Nanobody variants against an actinomycete cytochrome P450

Target, a cytochrome P450 from Actinomycetes (possibly a single domain): MHPSSTLLDPDYRVPVPDVGDRGMAWLRSHVARFSEGPDHVRRRELVVGLLSDLDADPRPGEDPTACLLRTLGRPASFAADVASIALAYHPHLPTTPEADAAVERFVDEYGERSETVAAVICVLVQAHAGTHALIGALRDGDDRAPVPATRRIAPGGEVVEVDLADAHFGRGAHACPGEALGRRLAEAALT

Starting nanobody (VHH): QVQLVETGGGLVQAGGSLRLSCATSGFTYSFYIMGWYRQAPGKERELVASIIESETIKYADSVKGRFTISRDNAKNTISLEMNSLKPDDTAVYYCNIRHFLIKGRENWGQGTQVTVSS

Predicted structure:
């Protein structure tokens, strides 16, 4: 694996999928996680802004995704949709009819197909994945990275894995902006 | 804490003009739909004008061509320019902001009286 310092090198990029108009193809092409350059700056500002407006107050034993949906004032039934999207989130994974339908239900709930709606889905999906991994590590009593590695495209086009053992929430431009929130959600879930 | 403070109301003769301002603080503009509503005695509160994140402006049919909503991000203000005022425009005017993504997160100002005499 490459060292975590690779995440500071701008020549190592995240995947940037072709623009899509529906479902997962639309979502993947409009979230900060799969963006570079000016698109990434704009979309990350939306994510950071949303996190600053969220005032999540998790209850003892509450599922992290359920807490975030409650904080957003959105139906708890969307938790299944978040999980479906999370399973098909990364561009190297196949999409599924369930994930595509889940994205479209979010678009219908918010009434528009925009980078702003992509940002709220991004926050929910990435928090879902990150908090579940963190809960696992905490239950095991293990001071391990919740996600052990992440993927980048090297300057020559090769996909490389980057070790997160010393950077549990990433580094550089794509570092997780929600570490404190994620830890609070995971810890509350275990109480 | 989000705060909304309206100014600029008052008494004006028909055909006159007023400019309402709403000082806003404590929120990120990119996530809020902002607007002006009005409520005349015995009537329901109605939308007058709004600014949506995509910068689409919506106007009530009764005010189109006469009223202009604008915002100044540097000063954190939302304004309503009201021209060619009619007695039917008499109402309490309220500034409103509503979070686009967080349902139920909405704030109202205290309102400012506009009275248009004939």
């Amino acid at each position: 694996m490459h060292p975590s310092s690779t995440l500071l090198d701008p020549d190592y990029r995240v995947p940037v999928p072709d623009v899509g108009d529906r479902g997962m193809a639309w979502l993947r092409s409009h979230v900060a996680r799969f963006s570079e350059g000016p698109d990434h700056v704009r979309r990350r500002e939306l994510v950071v802004g949303l996190l600053s407006d969220l005032d999540a107050d998790p209850r003892p034993g509450e599922d992290p995704t359920a807490c975030l949906l409650r904080t957003l004032g959105r139906p708890a039934s969307f938790a299944a949709d978040v999980a479906s999207i999370a399973l098909a989130y990364h561009p190297h994974l196949p999409t599924t009819p369930e994930a595509d339908a889940a994205v479209e239900r979010f678009v219908d709930e918010y009434g528009e197909r925009s980078e702003t709606v992509a940002a709220v889905i991004c926050v929910l999906v990435q928090a879902h994945a990150g908090t579940h991994a963190l809960i696992g590590a905490l239950r095991d009593g293990d001071d391990r990275a919740p996600v052990p590695a992440t993927r980048r495209i090297a300057p020559g086009g090769e996909v490389v894995e980057v070790d997160l053992a010393d950077a549990h929430f990433g580094r550089g431009a794509h570092a997780c902006p929600g570490e404190a929130l994620g830890r609070r959600l995971a810890e509350a879930a275990l109480t | 804490q989000v705060q909304l403070v309206e100014t600029g109301g008052g008494l004006v003769q028909a055909g006159g003009s007023l400019r309402l301002s709403c000082a806003t603080s404590g929120f990120t503009y990119s996530f809020y739909i902002m607007g002006w509503y009005r409520q005349a005695p015995g009537k329901e509160r109605e939308l007058v004008a709004s600014i949506i994140e995509s910068e689409t402006i919506k106007y009530a049919d009764s005010v189109k061509g006469r009223f202009t909503i604008s915002r100044d991000n540097a000063k954190n203000t939302i304004s309503l320019e009201m021209n060619s005022l009619k007695p039917d425009d008499t109402a309490v005017y309220y500034c409103n902001i509503r979070h686009f993504l967080i349902k139920g997160r909405e704030n109202w100002g205290q309102g400012t009286q506009v009275t248009v005499s004939s």

The site was mostly helical and comprised three stretches of the target: Arg42 to Leu54, Thr71 to Arg74, and Tyr110 to Val120. All structures and binding effects here were computed, not measured. Numbering is sequential along each chain, with no antibody scheme. Mutated residues are always the nanobody's, and the residues they touch are the target's. Each variant was made from the best design so far, called the reference, and compared with it.

The first variant had leucine in place of Phe31, a CDR1 residue lying against Leu46, Gly49, Leu50 and Thr116. The modelled interaction got stronger, and this became the reference. Leu31 kept Gly49 and Leu50, while the nanobody's Thr28 reached Gly49 and its Ile102 reached Leu50. A more compact hydrophobic side chain may have let the neighbouring residues settle closer.

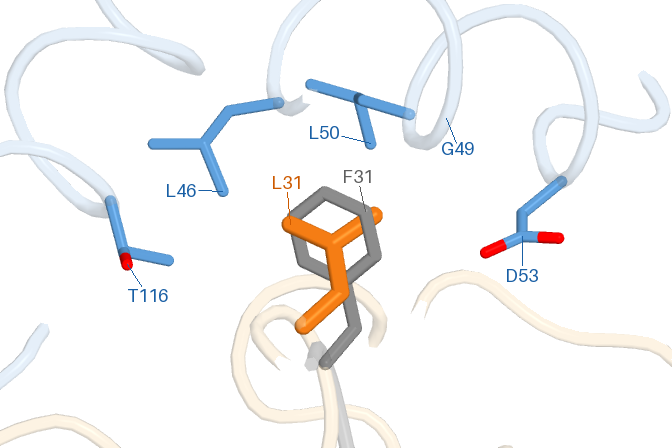
Leucine (orange) in place of Phe31 (gray), with target Leu46, Gly49, Leu50 and Thr116 in blue. Only one of the repeated predictions is pictured each time, with dashes for its possible hydrogen bonds; a bond that most other predictions lack is treated as absent in the text.

In CDR3, threonine was put in place of Leu101, which sat among Leu50, Tyr110, Thr116 and Val120 and made a backbone hydrogen bond to Tyr110. By the model, this variant was less likely to bind. Thr101 made backbone hydrogen bonds to Arg74 and Tyr110 and still touched Val120, but lost Leu50 and Thr116. It probably filled this largely hydrophobic pocket less well.

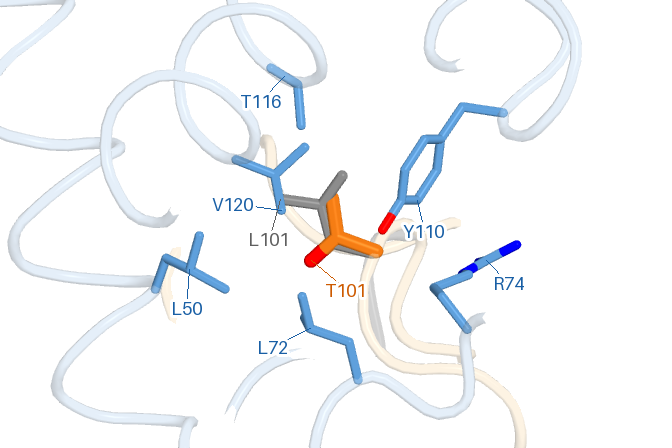
Threonine in place of Leu101, with target Leu50, Arg74, Tyr110 and Val120.

Phenylalanine in place of Leu101 brought an aromatic ring to the same pocket. The modelled interaction got much weaker. The ring reached Val117 but lost Leu50 and the backbone bond to Tyr110, and the nanobody's Phe100 and Ile102 also lost contacts. The extra bulk seems to have displaced the loop.

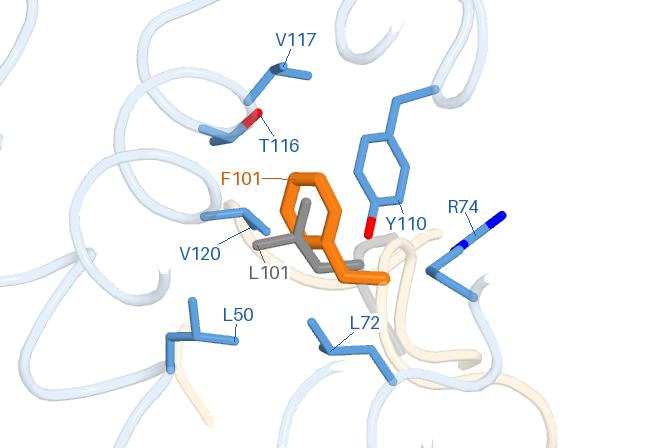
Phenylalanine in place of Leu101, with target Leu50, Tyr110, Val117 and Val120.

One variant combined methionine in place of Leu31, which touched Gly49 and Leu50, with glutamate in place of Ser54, a CDR2 residue without a lasting contact. The modelled interaction weakened. Met31 exchanged Gly49 for Leu46, and Glu54 found no stable partner. This variant alone could not separate the two mutations.

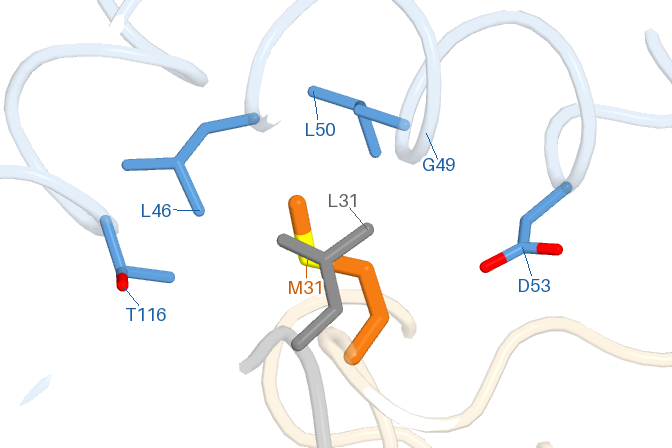
Methionine in place of Leu31, with target Leu46, Gly49 and Leu50.

Isoleucine in place of Ser30, which only grazed Leu46 and Thr116, came with serine in place of Leu31, the partner of Gly49 and Leu50. The model made this pair far less likely to bind. Ile30 lay against Glu45 and Leu46, but Ser31 merely brushed Leu46, and the nanobody's Ile102 came off Leu50. Uncovering Leu50 was a plausible cause, although neither mutation was tested alone.

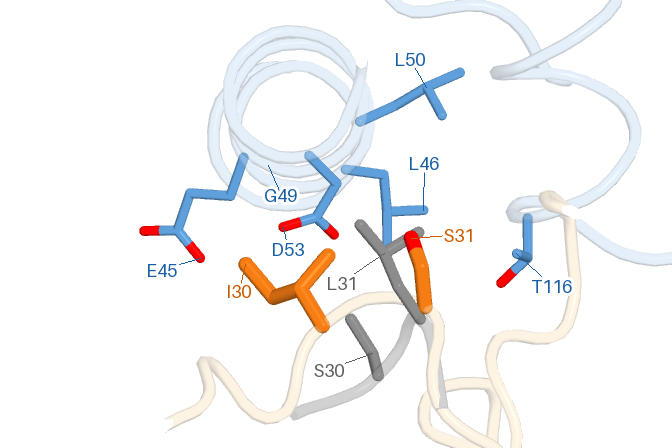
Isoleucine in place of Ser30 and serine in place of Leu31, with target Glu45, Leu46 and Leu50.

Methionine in place of Leu31, against Gly49 and Leu50, was then tried by itself. The modelled interaction got weaker. Met31 again touched Leu46 and Leu50, so methionine was enough to explain the earlier loss without Glu54. Branched leucine may fit the helix surface at Gly49 better than a longer, flexible chain.

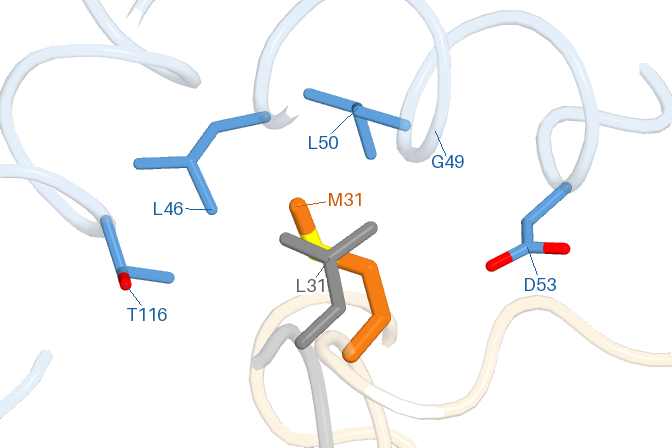
Methionine in place of Leu31, with target Leu46, Gly49, Leu50 and Thr116.

Arginine went in place of His99, a CDR3 residue that rested on Asp53 and hydrogen-bonded to it. Binding became far less likely, by the model, which could not place the nanobody reliably. Although arginine's charge complements aspartate, its length may not have suited the space.

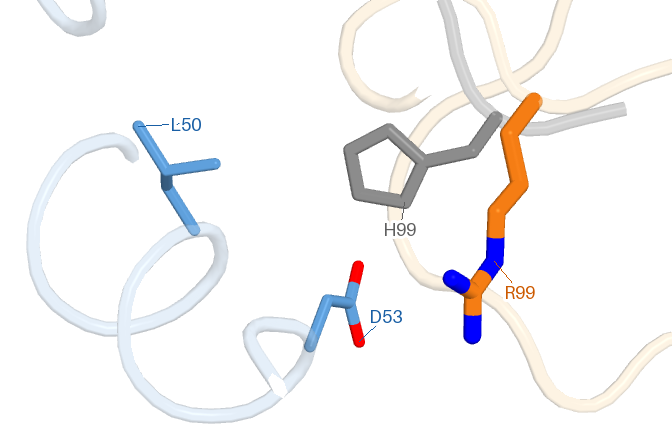
Arginine in place of His99, with target Leu50 and Asp53.

Phenylalanine in place of Leu31, beside Gly49 and Leu50, was paired with tyrosine in place of Leu101, in the pocket by Tyr110 and Val120. The modelled interaction became much weaker. Tyr101 hydrogen-bonded to Glu112 and Thr116 but lost Leu50 and the backbone bond to Tyr110, while Phe31 touched Leu46, Leu50 and Thr116. Leucine had already outperformed a ring at each position, so both mutations may have contributed.

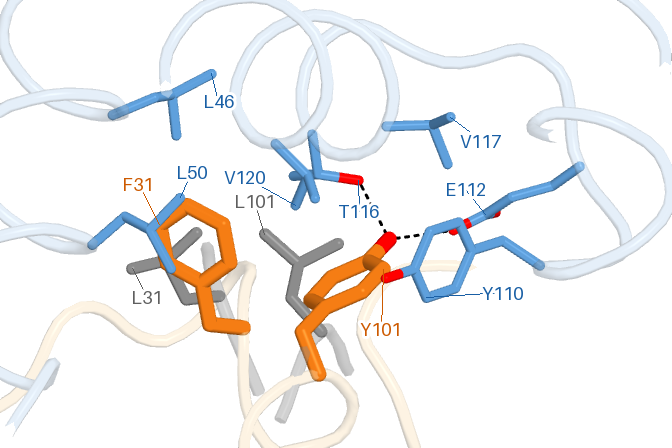
Phenylalanine in place of Leu31 and tyrosine in place of Leu101, with target Leu50, Tyr110, Glu112 and Thr116.

Glutamine was tried in place of Ile102, which lay in CDR3 against Leu50, Asp53, Leu54 and Leu72. This variant was much less likely to bind, by the model, and no dependable arrangement of the complex emerged. A polar amide was presumably a poor match for a patch lined with leucines.

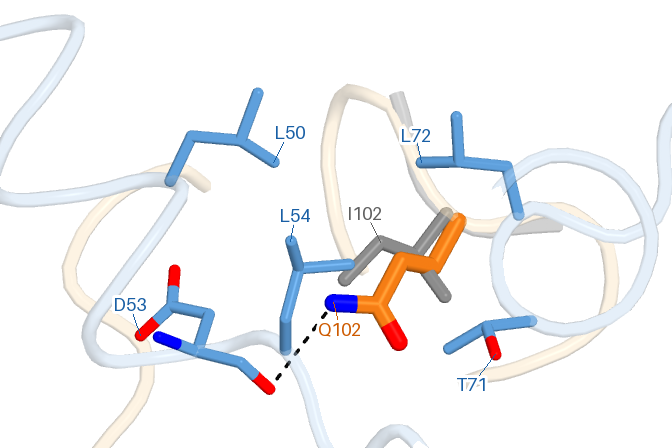
Glutamine in place of Ile102, with target Leu50, Asp53, Leu54 and Leu72.

Asparagine in place of Arg105 changed a CDR3 residue that hydrogen-bonded to the backbone of Asp53 and formed a salt bridge with Asp55. The modelled interaction stayed about the same, and the reference was kept. Asn105 made no persistent contact, suggesting that the arginine's polar bonds had added little.

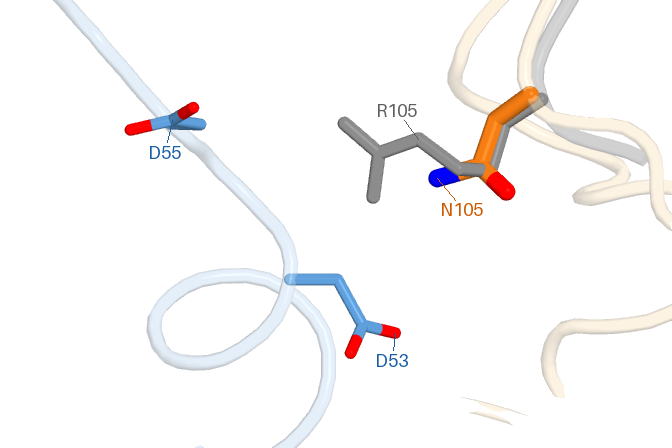
Asparagine in place of Arg105, with target Asp53 and Asp55.

Next came phenylalanine in place of Ser30, which lightly touched Leu46 and Thr116. By the model, binding was about as likely as before, and the mutation was not kept. The ring lay on Glu45 and Leu46, so extra hydrophobic contact here apparently offered little.

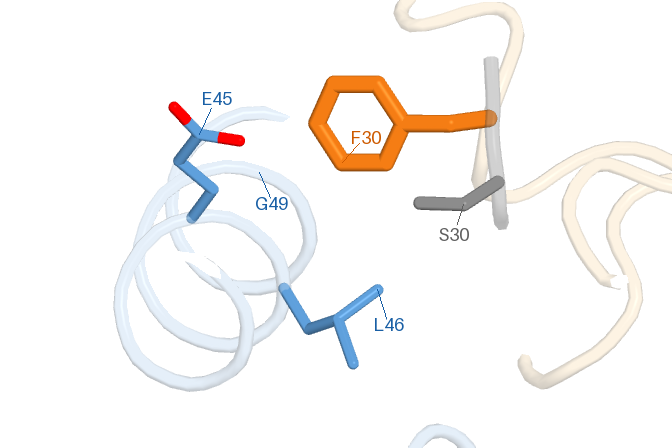
Phenylalanine in place of Ser30, with target Glu45, Leu46 and Gly49.

Aspartate was put in place of Leu101, amid Leu50, Tyr110, Thr116 and Val120. The modelled interaction weakened greatly, and the nanobody's position became uncertain. Burying a negative charge among mostly nonpolar groups was probably too costly.

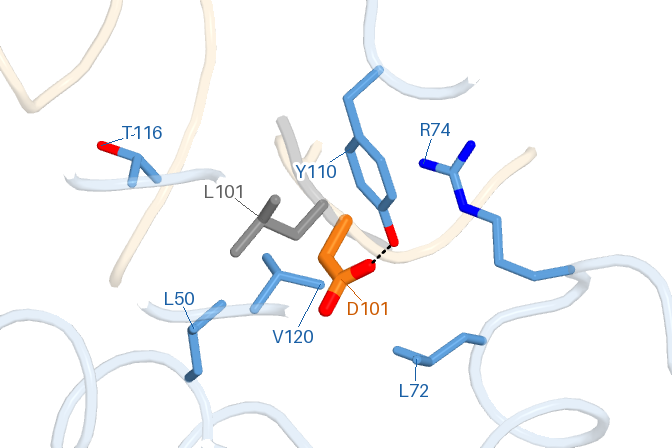
Aspartate in place of Leu101, with target Leu50, Tyr110, Thr116 and Val120.

Threonine in place of Leu31, which met Gly49 and Leu50, accompanied tyrosine in place of Ile102, which met Leu50, Asp53, Leu54 and Leu72. The variant was far less likely to bind, by the model, and gave no trustworthy contacts. Both mutations replaced aliphatic side chains on Leu50, and either could have been responsible.

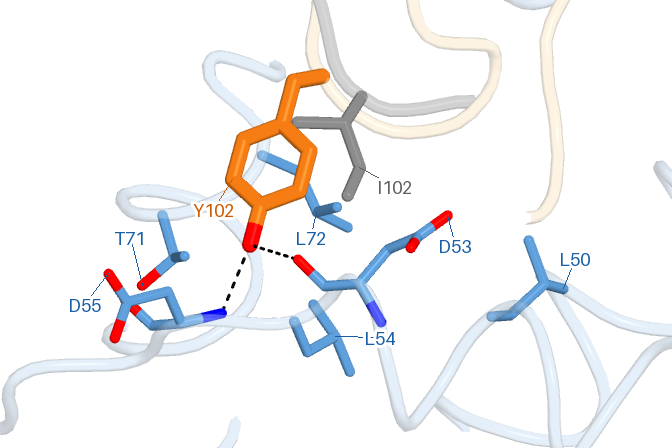
Tyrosine in place of Ile102, with target Leu50, Asp53, Leu54 and Leu72.

In CDR2, phenylalanine went in place of Ile52, which had no regular contact with the target. The modelled interaction strengthened, and the variant became the reference, now carrying Leu31 and Phe52. The ring only skimmed Glu112 and Thr116, but the nanobody's Glu53 gained a hydrogen bond to Thr116 and its Phe100 reached Tyr110. The benefit may have come indirectly, through positioning these residues.

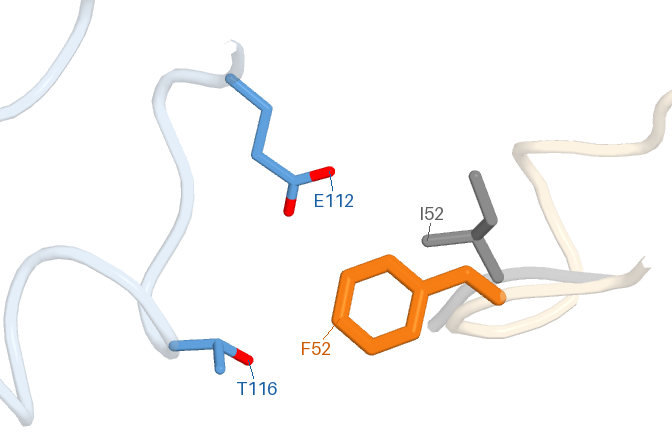
Phenylalanine in place of Ile52, with target Glu112 and Thr116.

Arginine in place of Ser30, still grazing Leu46 and Thr116, was combined with tyrosine in place of Arg105, which bonded to the Asp53 backbone. By the model, this variant was more likely to bind, and both mutations entered the reference. Arg30 formed a salt bridge with Glu115 and touched Leu46 and Arg42, despite the latter's like charge. Tyr105 rested on Asp53. The salt bridge may have helped, but neither mutation was isolated.

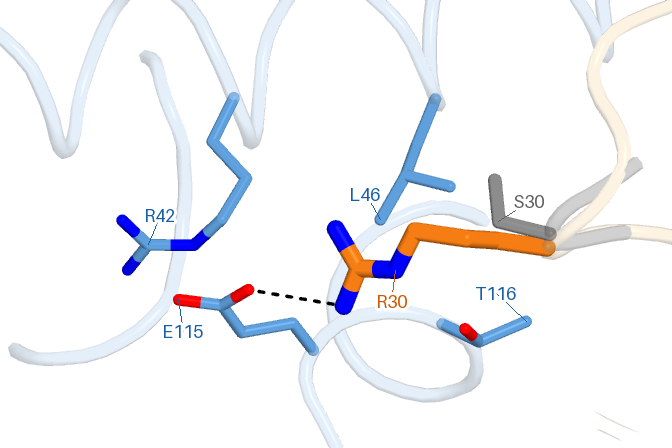
Arginine in place of Ser30, with target Arg42, Leu46 and Glu115.

Alanine was then put in place of Leu101, which still contacted Leu50, Tyr110, Thr116 and Val120. The modelled interaction got weaker. Ala101 made only backbone hydrogen bonds, to Arg74 and Tyr110, while the nanobody's Ile102 left Leu50 and its Tyr105 left Asp53. An underfilled pocket may have loosened the loop in this setting.

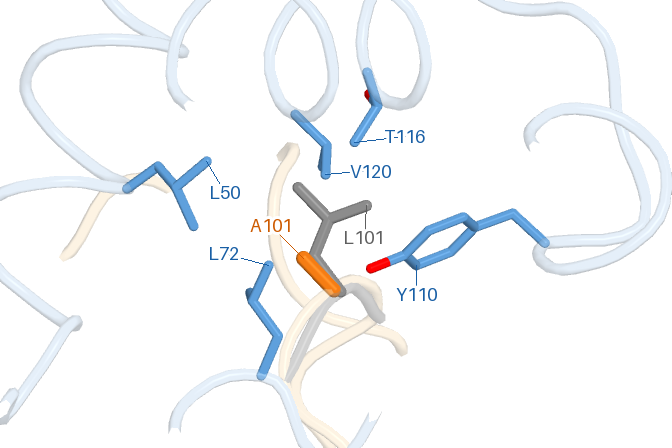
Alanine in place of Leu101, with target Leu50, Tyr110, Thr116 and Val120.

Leucine in place of Thr28, a CDR1 residue touching Leu46, left the modelled interaction essentially unchanged and was not kept. Leu28 touched Glu45 and Leu46, and the nanobody's Arg30 gained a salt bridge with Glu45. These contacts were perhaps too exposed to matter.

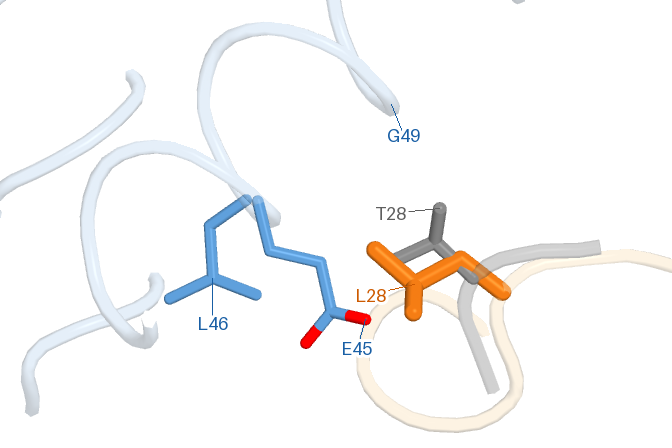
Leucine in place of Thr28, with target Glu45, Leu46 and Gly49.

Alanine in place of Leu101, in the Tyr110 pocket, was also combined with lysine in place of Tyr105, which rested on Asp53. The model found this variant about as likely to bind as the reference, which stayed. Ala101 touched Tyr110 and kept its backbone bond there, and Lys105 lay against Asp53. Lysine appeared to offset the cost of alanine, perhaps through attraction to the aspartate, though the contacts did not clearly explain it.

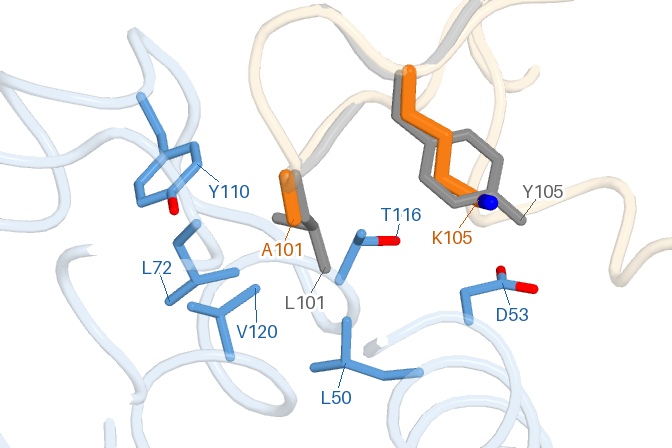
Alanine in place of Leu101 and lysine in place of Tyr105, with target Leu50, Asp53 and Tyr110.

The best design carried leucine in place of Phe31, phenylalanine in place of Ile52, arginine in place of Ser30 and tyrosine in place of Arg105. Its modelled interaction was much stronger than that of the starting nanobody, and its interface was predicted with confidence.

Final nanobody: QVQLVETGGGLVQAGGSLRLSCATSGFTYRLYIMGWYRQAPGKERELVASIFESETIKYADSVKGRFTISRDNAKNTISLEMNSLKPDDTAVYYCNIRHFLIKGYENWGQGTQVTVSS

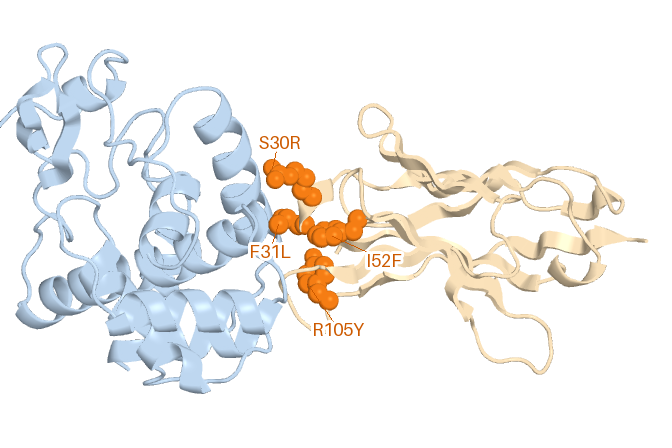
The final complex, with the target pale blue, the nanobody pale orange and the mutated side chains as orange spheres.

Overall, the predictions favored a binder that surrounded the target's Leu50 with medium-sized aliphatic side chains: leucine at 31 against Gly49, leucine at 101 by Tyr110 and Val120, and isoleucine at 102 against Leu54 and Leu72. Hydrogen bonds framed this core, from the nanobody's His99 and Tyr32 to Asp53, and from the backbone of its Leu101 and Lys103 to Tyr110 and Leu72, respectively. The predictions also favored phenylalanine at 52, and arginine at 30 near the target's Glu115 together with tyrosine at 105. Positions 28, 30 and 105 tolerated varied side chains, though added hydrophobic bulk at 28 or 30 brought no gain.

The predictions argued against phenylalanine or methionine at 31, arginine at 99, glutamine at 102, and especially an aromatic or acidic residue at 101. Small side chains at 101 were also disfavored, except for alanine accompanied by lysine at 105.